User: The target is a helix-turn-helix domain-containing protein from Bifidobacterium, possibly just one domain of it, and the binder is a nanobody.

Target: MLFNMNELVHAGVNTNMKQWLADQHISYRALARILRISSSSVCKKVNGSVSWQADELHTLNRQFGLSADFVLGFCDKAKVLQPV

Starting binder: QVQLQESGGGLVQAGGSLTLSCAVSGLTGVILGVGWFRQAPGKEREFVAAIHTIRGDTYYTDSVKGRFTISRDNAKNTVFLQMNSLKPEDTAVYYCAAAELWDKERYYSTSAYDYWGQGTQVTVSS

Here is the predicted structure of the unmutated complex.
């Protein structure tokens, strides 16, 4: 659902991913290694300045079990949604 | 350079308990999977248990289910294997292994792991 796209953009200071990474004690550098992108790019994506790419969403789901809805800010639930 | 150090092995009577520890050092990133494997004399190295370090999901080979518990302390970069109700068949060298990326389809395979410890001996006497 795309209802909260403006909220996601304007909430770039505290996105779901920013808060989740902090809760897990995962640095932007560590995430950058996993996503195979720069730490600067992670910083921009985590702050909501740059959109997540589809392959990055797939990697976040595969490696951490995070749903695309959570990463994109369409829901607040961090729980892994297992594919059916 | 990532290094794994196992500890806590030893000699124990059947029915006893031991806790193995795996300390991870030299991290330049994150480790998403940790597994325990064991190798008895003359046998192949076999899967014992694994944990996803972020999600906390745990996996066990059938012969240890209900007796062994894998757990983690991410603040100390340490993974534990609590071994209860030990049997002589559990006698082996136990190896800790770590993976930078989690492979949910191969976590039981040695090929899924990037780093290995040197092993700790567990001997269960009857």
């Amino acid at each position: 659902m795309l209802f909260n796209m403006n909220e996601l953009v304007h909430a770039g200071v505290n996105t779901n991913m920013k808060q989740w990474l902090a809760d897990q004690h995962i640095s932007y550098r560590a995430l950058a290694r996993i996503l195979r992108i720069s730490s600067s790019s992670v910083c921009k994506k985590v702050n909501g300045s740059v959109s997540w790419q589809a392959d990055e969403l797939h990697t976040l789901n595969r490696q951490f079990g995070l749903s695309a809805d959570f990463v994109l800010g369409f829901c607040d639930k961090a729980k892994v949604l297992q594919p059916v | 350079q990532v290094q794994l150090q196992e500890s806590g092995g030893g000699l124990v009577q059947a029915g006893g308990s031991l806790t193995l520890s795996c300390a991870v050092s030299g991290l330049t990133g994150v480790i998403l999977g940790v597994g325990w494997f064991r190798q008895a004399p003359g046998k192949e190295r076999e899967f014992v248990a694994a944990i996803h370090t972020i999600r906390g999901d745990t996996y066990y080979t059938d012969s240890v289910k209900g007796r062994f518990t894998i757990s983690r302390d991410n603040a100390k970069n340490t993974v534990f294997l609590q071994m209860n109700s030990l049997k002589p068949e559990d006698t082996a060298v136990y190896y800790c292994a770590a993976a930078e990326l989690w492979d949910k389809e191969r976590y039981y395979s040695t090929s899924a792991y990037d780093y290995w410890g040197q092993g700790t001996q567990v001997t269960v006497s009857s």

What does the site look like?

Advisor: It is largely helical, with hydrophobic Trp20, Ile26, Ile34 and Phe64 among polar Gln24, Asn61 and Gln63 and positively charged Arg33 and Arg62. The nanobody meets it with all three CDR loops. Numbering runs sequentially along each chain, without an antibody scheme. All structures and outcomes here are computed, and none is measured.

User: Binder Trp102 to Phe with Lys104 to Glu, in CDR3: keep or toss?

Advisor: Toss; predicted binding worsens. Trp102 uses its backbone to hydrogen-bond with target Gln63, and Lys104 has no stable contact. The variant cannot be placed reliably, so the cause is unclear. The starting design remains the incumbent, the best so far.

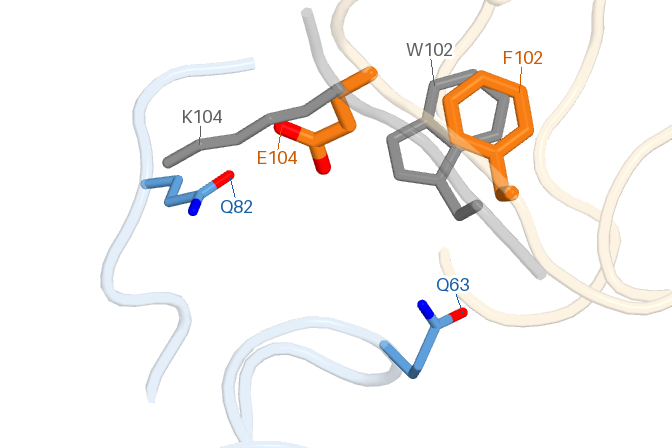
Binder Trp102 to Phe and Lys104 to Glu near target Gln63 and Gln82, with old side chains gray, new ones orange and target residues blue. Throughout, dashed lines are the polar contacts of just the one model drawn; some don't hold up in repeat predictions, and the text doesn't count them.

User: Which way does affinity shift if those two mutations come with His52 to Asn and Ile54 to Met, in CDR2?

Advisor: Upward, by prediction, and all four carry forward. Asn52 and Phe102 preserve hydrogen bonds with target Gln63, while Glu104 forms a salt bridge to target Arg62. Ile54 lies against target Trp20, Gln24 and Phe64; Met54 keeps Phe64 and adds a backbone hydrogen bond with Lys79. Binder Arg55 gains contacts with target Asn61, Arg62 and Gln63, though binder Val30 leaves target Ala30. The CDR2 pair apparently makes the difference, but its members cannot be credited separately.

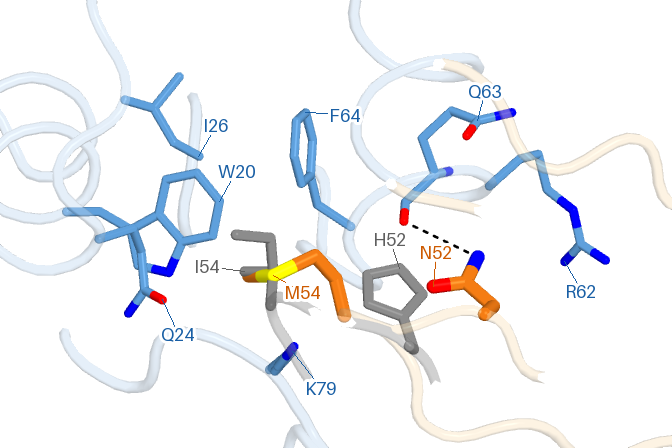
Ile54 to Met and His52 to Asn, with target Trp20, Gln24, Gln63, Phe64 and Lys79.

User: Would Met54 to Tyr compromise the binder's hold?

Advisor: Yes, severely, the prediction says. Methionine rests on target Phe64, whereas the tyrosine variant finds no dependable pose. Perhaps this version of the binder cannot accommodate a rigid ring there.

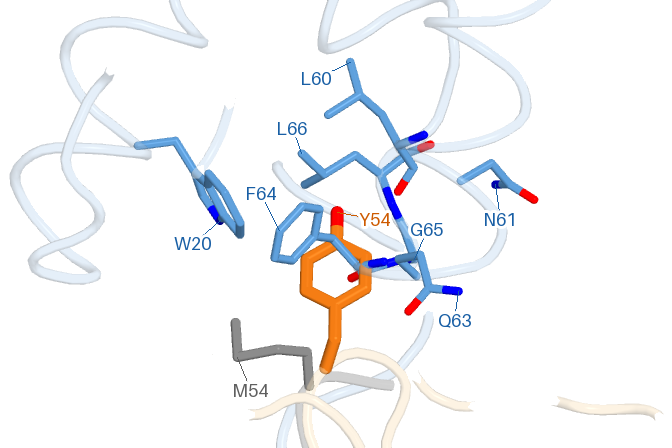
Met54 to Tyr laid onto the earlier pose, with target Trp20, Gln63 and Phe64.

User: I only have budget for improvements. Does Gly56 to Tyr qualify?

Advisor: It doesn't; predicted binding is about flat. Neither residue at this CDR2 position engages the target consistently. Binder Leu32 picks up target Ile34, to no evident benefit, and Gly56 stays.

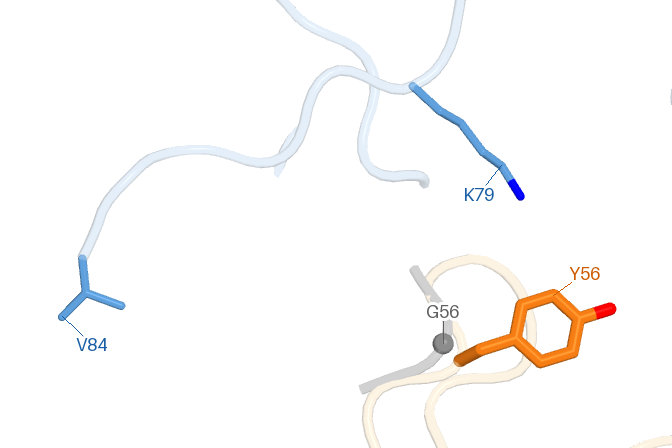
Gly56 to Tyr, with target Lys79 and Val84.

User: Does Ile51 to Leu make a better or a worse binder?

Advisor: A far worse one, as modelled. Ile51 has no lasting target contact, yet the variant loses any reliable pose. Contacts don't explain this; isoleucine's shape may support CDR2 from within.

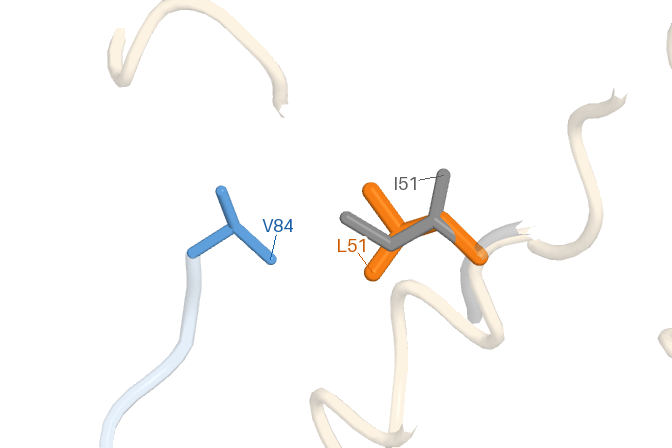
Ile51 to Leu laid onto the earlier pose, with target Val84.

User: Gly56 to Ala with Phe102 to Leu: keep or toss?

Advisor: Toss; computed binding weakens. Position 56 still makes no stable contact, and Leu102 retains the backbone hydrogen bond to target Gln63, but binder Arg55 loses target Phe64. Since position 56 tolerates tyrosine, losing the ring at 102 is the likelier cause, though it is not tested alone.

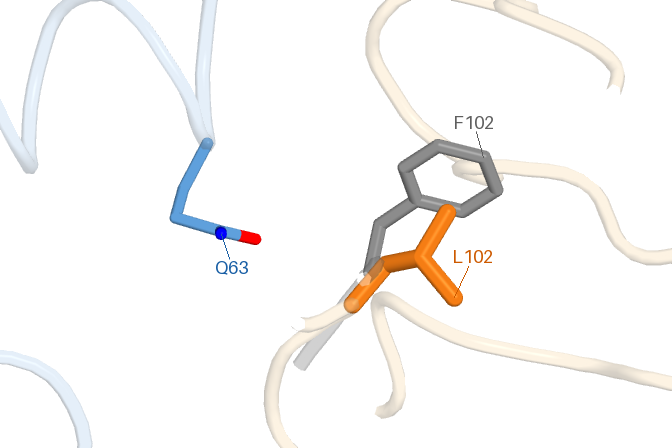
Phe102 to Leu beside target Gln63.

User: Predict the direction for Thr53 to Ile with Met54 to Ile.

Advisor: Downward; affinity likely drops. Thr53 has no regular partner, Met54 contacts target Phe64 and Lys79, and the variant's placement is uncertain. Isoleucine at 54 does dock in the starting design, so the trouble may be Ile53, or two adjacent bulky, branched residues constraining CDR2.

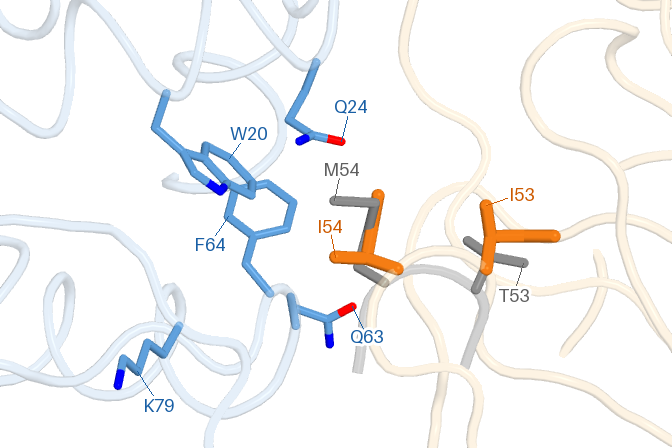
Met54 to Ile and Thr53 to Ile, with target Trp20, Gln24, Phe64 and Lys79.

User: Would Gly29 to Phe in CDR1, with Ala99 to Ser in CDR3, loosen the hold?

Advisor: Unlikely; it is predicted to tighten, making this the incumbent. Gly29 only grazes target Ala30 and Arg33, while Phe29 lies against Arg33, whose long chain and flat charged group suit an aromatic ring. That plausibly explains the gain, although Ser99, which like alanine has no stable contact, could help indirectly.

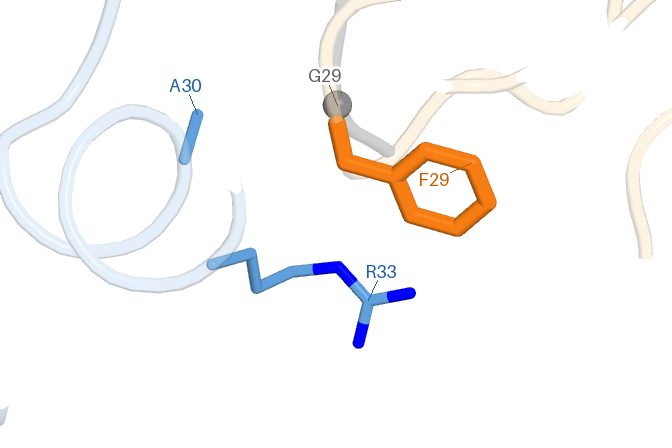
Gly29 to Phe, with target Ala30 and Arg33.

User: Do Phe29 to Tyr, Asn52 to Gln, Arg55 to Asn and Phe102 to Ile together earn a place in my budget?

Advisor: They don't; predicted binding falls sharply, with no trustworthy pose. Phe29 normally meets target Arg33, Asn52 and Phe102 hydrogen-bond with Gln63, and Arg55 spans Asn61 through Gly65. With all four altered, no single mutation can be blamed.

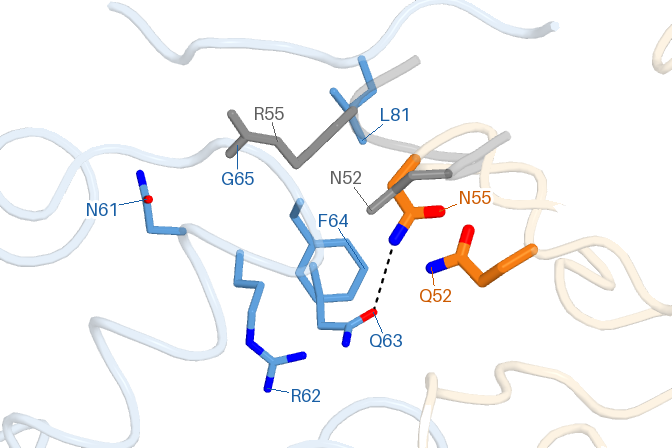
Arg55 to Asn and Asn52 to Gln, with target Asn61 through Gly65.

User: Better or worse with Leu32 to Phe in CDR1 and Asp57 to Gly in CDR2?

Advisor: Much worse, by prediction. Leu32 sits against target Gln63 and Phe64, but Phe32 meets Ile26 in a shifted pose. Binder Phe29, Val30 and Asn52 lose their holds on target Arg33, Ile34 and Gln63, and new contacts with target His25 and Ser27 evidently don't compensate. The ring may be too large, though Gly57, which like aspartate has no stable contact, could also loosen CDR2.

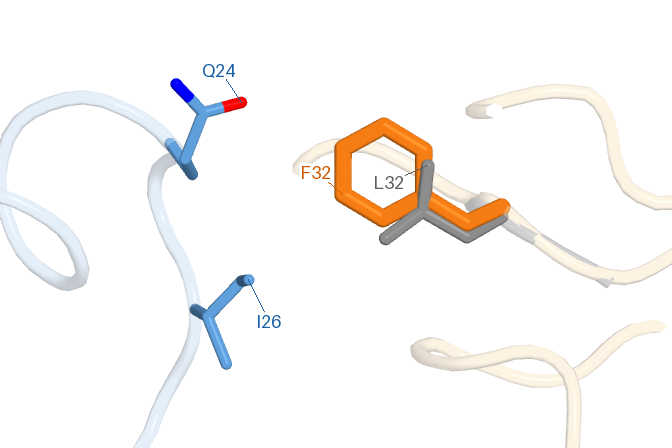
Leu32 to Phe, with the old binder laid onto the new pose, near target Gln24 and Ile26.

User: Arg55 to Phe: keep or toss?

Advisor: Toss; modelled binding worsens greatly, and no pose is convincing. Despite the like charge of nearby target Arg62, Arg55 hydrogen-bonds to the Asn61 backbone and lies along Arg62 through Gly65. Phenylalanine lacks that flexible reach and side-chain hydrogen bond, which probably explains the loss.

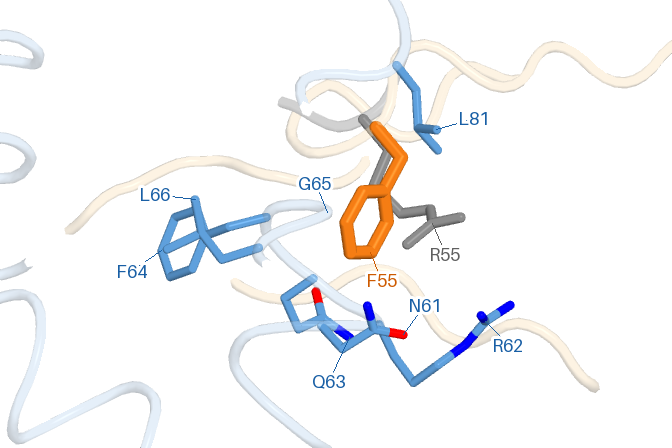
Arg55 to Phe laid onto the earlier pose, with target Asn61 through Gly65.

User: Where does affinity go with Phe29 to Leu and Glu104 to Tyr?

Advisor: In neither direction; it is likely about unchanged, so the incumbent stands. Leu29 still rests on target Arg33. Tyr104 trades the salt bridge with target Arg62 for packing against it and a hydrogen bond to its backbone. Both positions seem to accept alternatives, unless the two effects cancel.

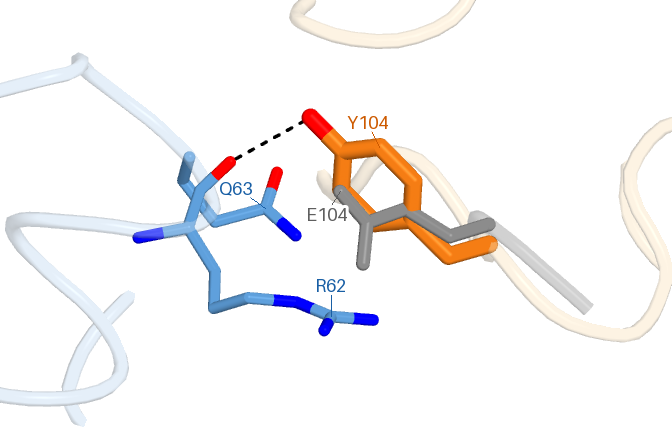
Glu104 to Tyr, with target Arg62 and Gln63.

User: Would Phe29 to Trp with Glu100 to Tyr, in CDR3, compromise the hold?

Advisor: Yes, a large loss is predicted. Trp29 no longer stays against target Arg33, and Tyr100 merely packs on that arginine where glutamate forms a salt bridge. Losing both the charge pairing and the CDR1 contact plausibly accounts for it, in unknown shares.

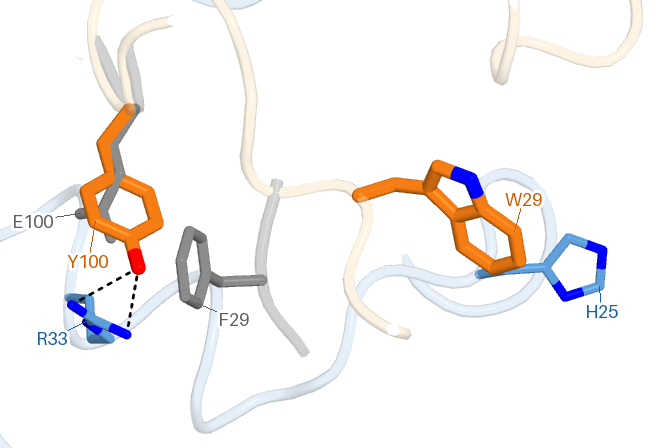
Phe29 to Trp and Glu100 to Tyr, with the old binder laid onto the new pose, near target His25 and Arg33.

User: Does Gly33 to Gln, at the end of CDR1, qualify for my budget?

Advisor: It qualifies; predicted binding goes up, and it joins the incumbent. Neither residue makes a stable target contact, so the interface offers no explanation. Replacing a flexible glycine might steady the loop.

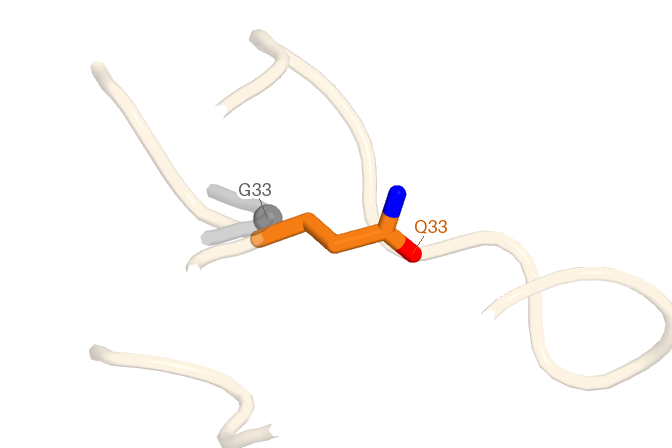
Gly33 to Gln, with no target residue close enough to be drawn.

User: Is the binder better or worse with Leu32 to Gln?

Advisor: Far worse in the prediction, with no settled pose. Leucine lies against target Gln63 and Phe64, and a polar amide is probably a poor substitute beside that aromatic ring.

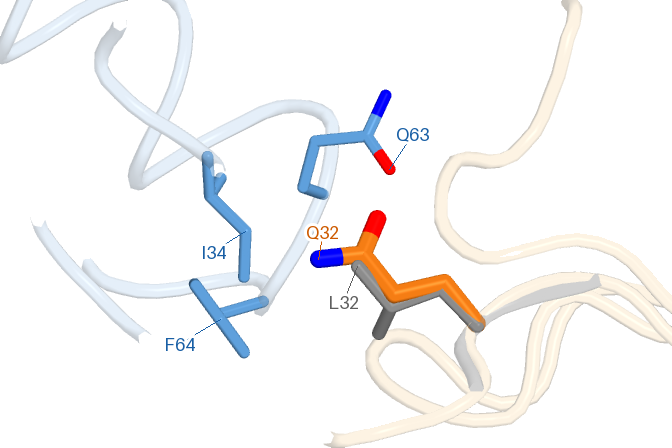
Leu32 to Gln laid onto the earlier pose, with target Ile34, Gln63 and Phe64.

User: Leu32 to Ile with Met54 to Tyr: keep or toss?

Advisor: Keep both; predicted binding improves. Ile32 preserves the contacts with target Gln63 and Phe64. Met54 by now touches target Trp20, Gln24 and Phe64, and Tyr54 adds Ile26, covering more of this mostly hydrophobic patch. Binder framework Lys76 also gains a hydrogen bond to target Gln24. Given its earlier failure, Tyr54 seems to depend on context: Ile32, or the intervening mutations at 29, 33 and 99, may let it fit.

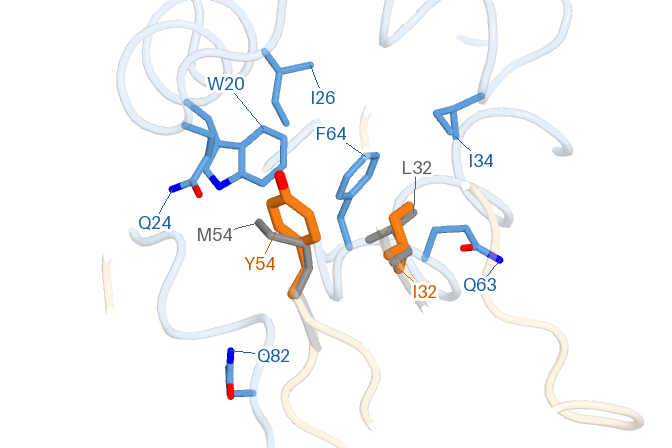
Met54 to Tyr and Leu32 to Ile, with target Trp20, Gln24, Ile26, Gln63 and Phe64.

User: Which way does Thr28 to Val move affinity?

Advisor: Neither way; it is expected to stay about level. These similarly sized residues both lack a stable target contact from this CDR1 position, and Thr28 stays.

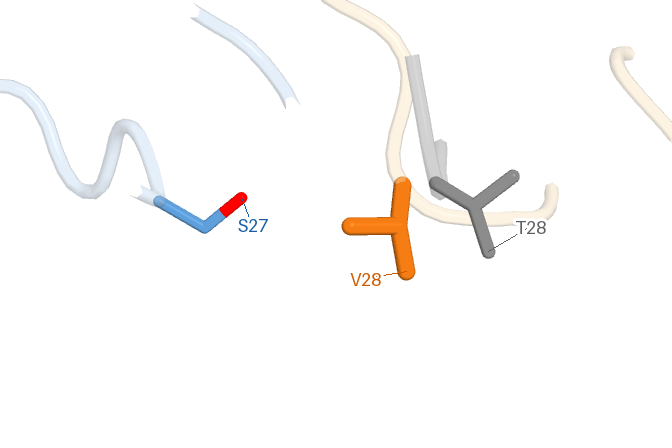
Thr28 to Val, with target Ser27.

User: Which design is best overall?

Advisor: The incumbent carrying Phe29, Ile32, Gln33, Asn52, Tyr54, Ser99, Phe102 and Glu104. Its interface is confidently modelled, and it is predicted to bind far better than the start.

Final binder: QVQLQESGGGLVQAGGSLTLSCAVSGLTFVIIQVGWFRQAPGKEREFVAAINTYRGDTYYTDSVKGRFTISRDNAKNTVFLQMNSLKPEDTAVYYCAASELFDEERYYSTSAYDYWGQGTQVTVSS

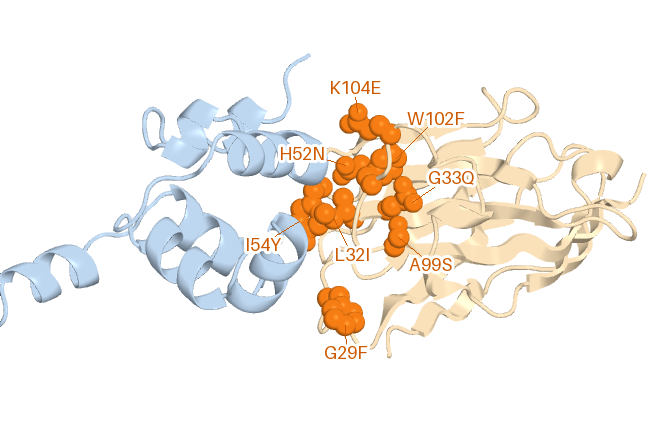
The whole final complex, with the target pale blue, the binder pale orange and side chains that differ from the start as orange spheres.

User: What does this target want from a binder?

Advisor: The predictions favor hydrophobic cover around target Phe64, from binder Val30, a leucine or isoleucine at 32 and, when its surroundings allow, Tyr54. Target Gln63 takes hydrogen bonds from binder Asn52 and the backbone of Phe102, with Leu101 packed alongside. Binder Arg55 supplies a long, hydrogen-bonding side chain that reaches the target's Asn61 backbone.

Target Arg33 suits an acid at binder position 100 and phenylalanine or leucine at 29, while target Arg62 accepts glutamate or tyrosine at 104. Away from the contacts, the predictions favor Ile51 and Gln33 in the binder.

They argue against glutamine at 32, phenylalanine at 55 and leucine at 51. Phenylalanine at 32, tryptophan at 29 and tyrosine at 100 also look risky, though each appears only alongside another mutation.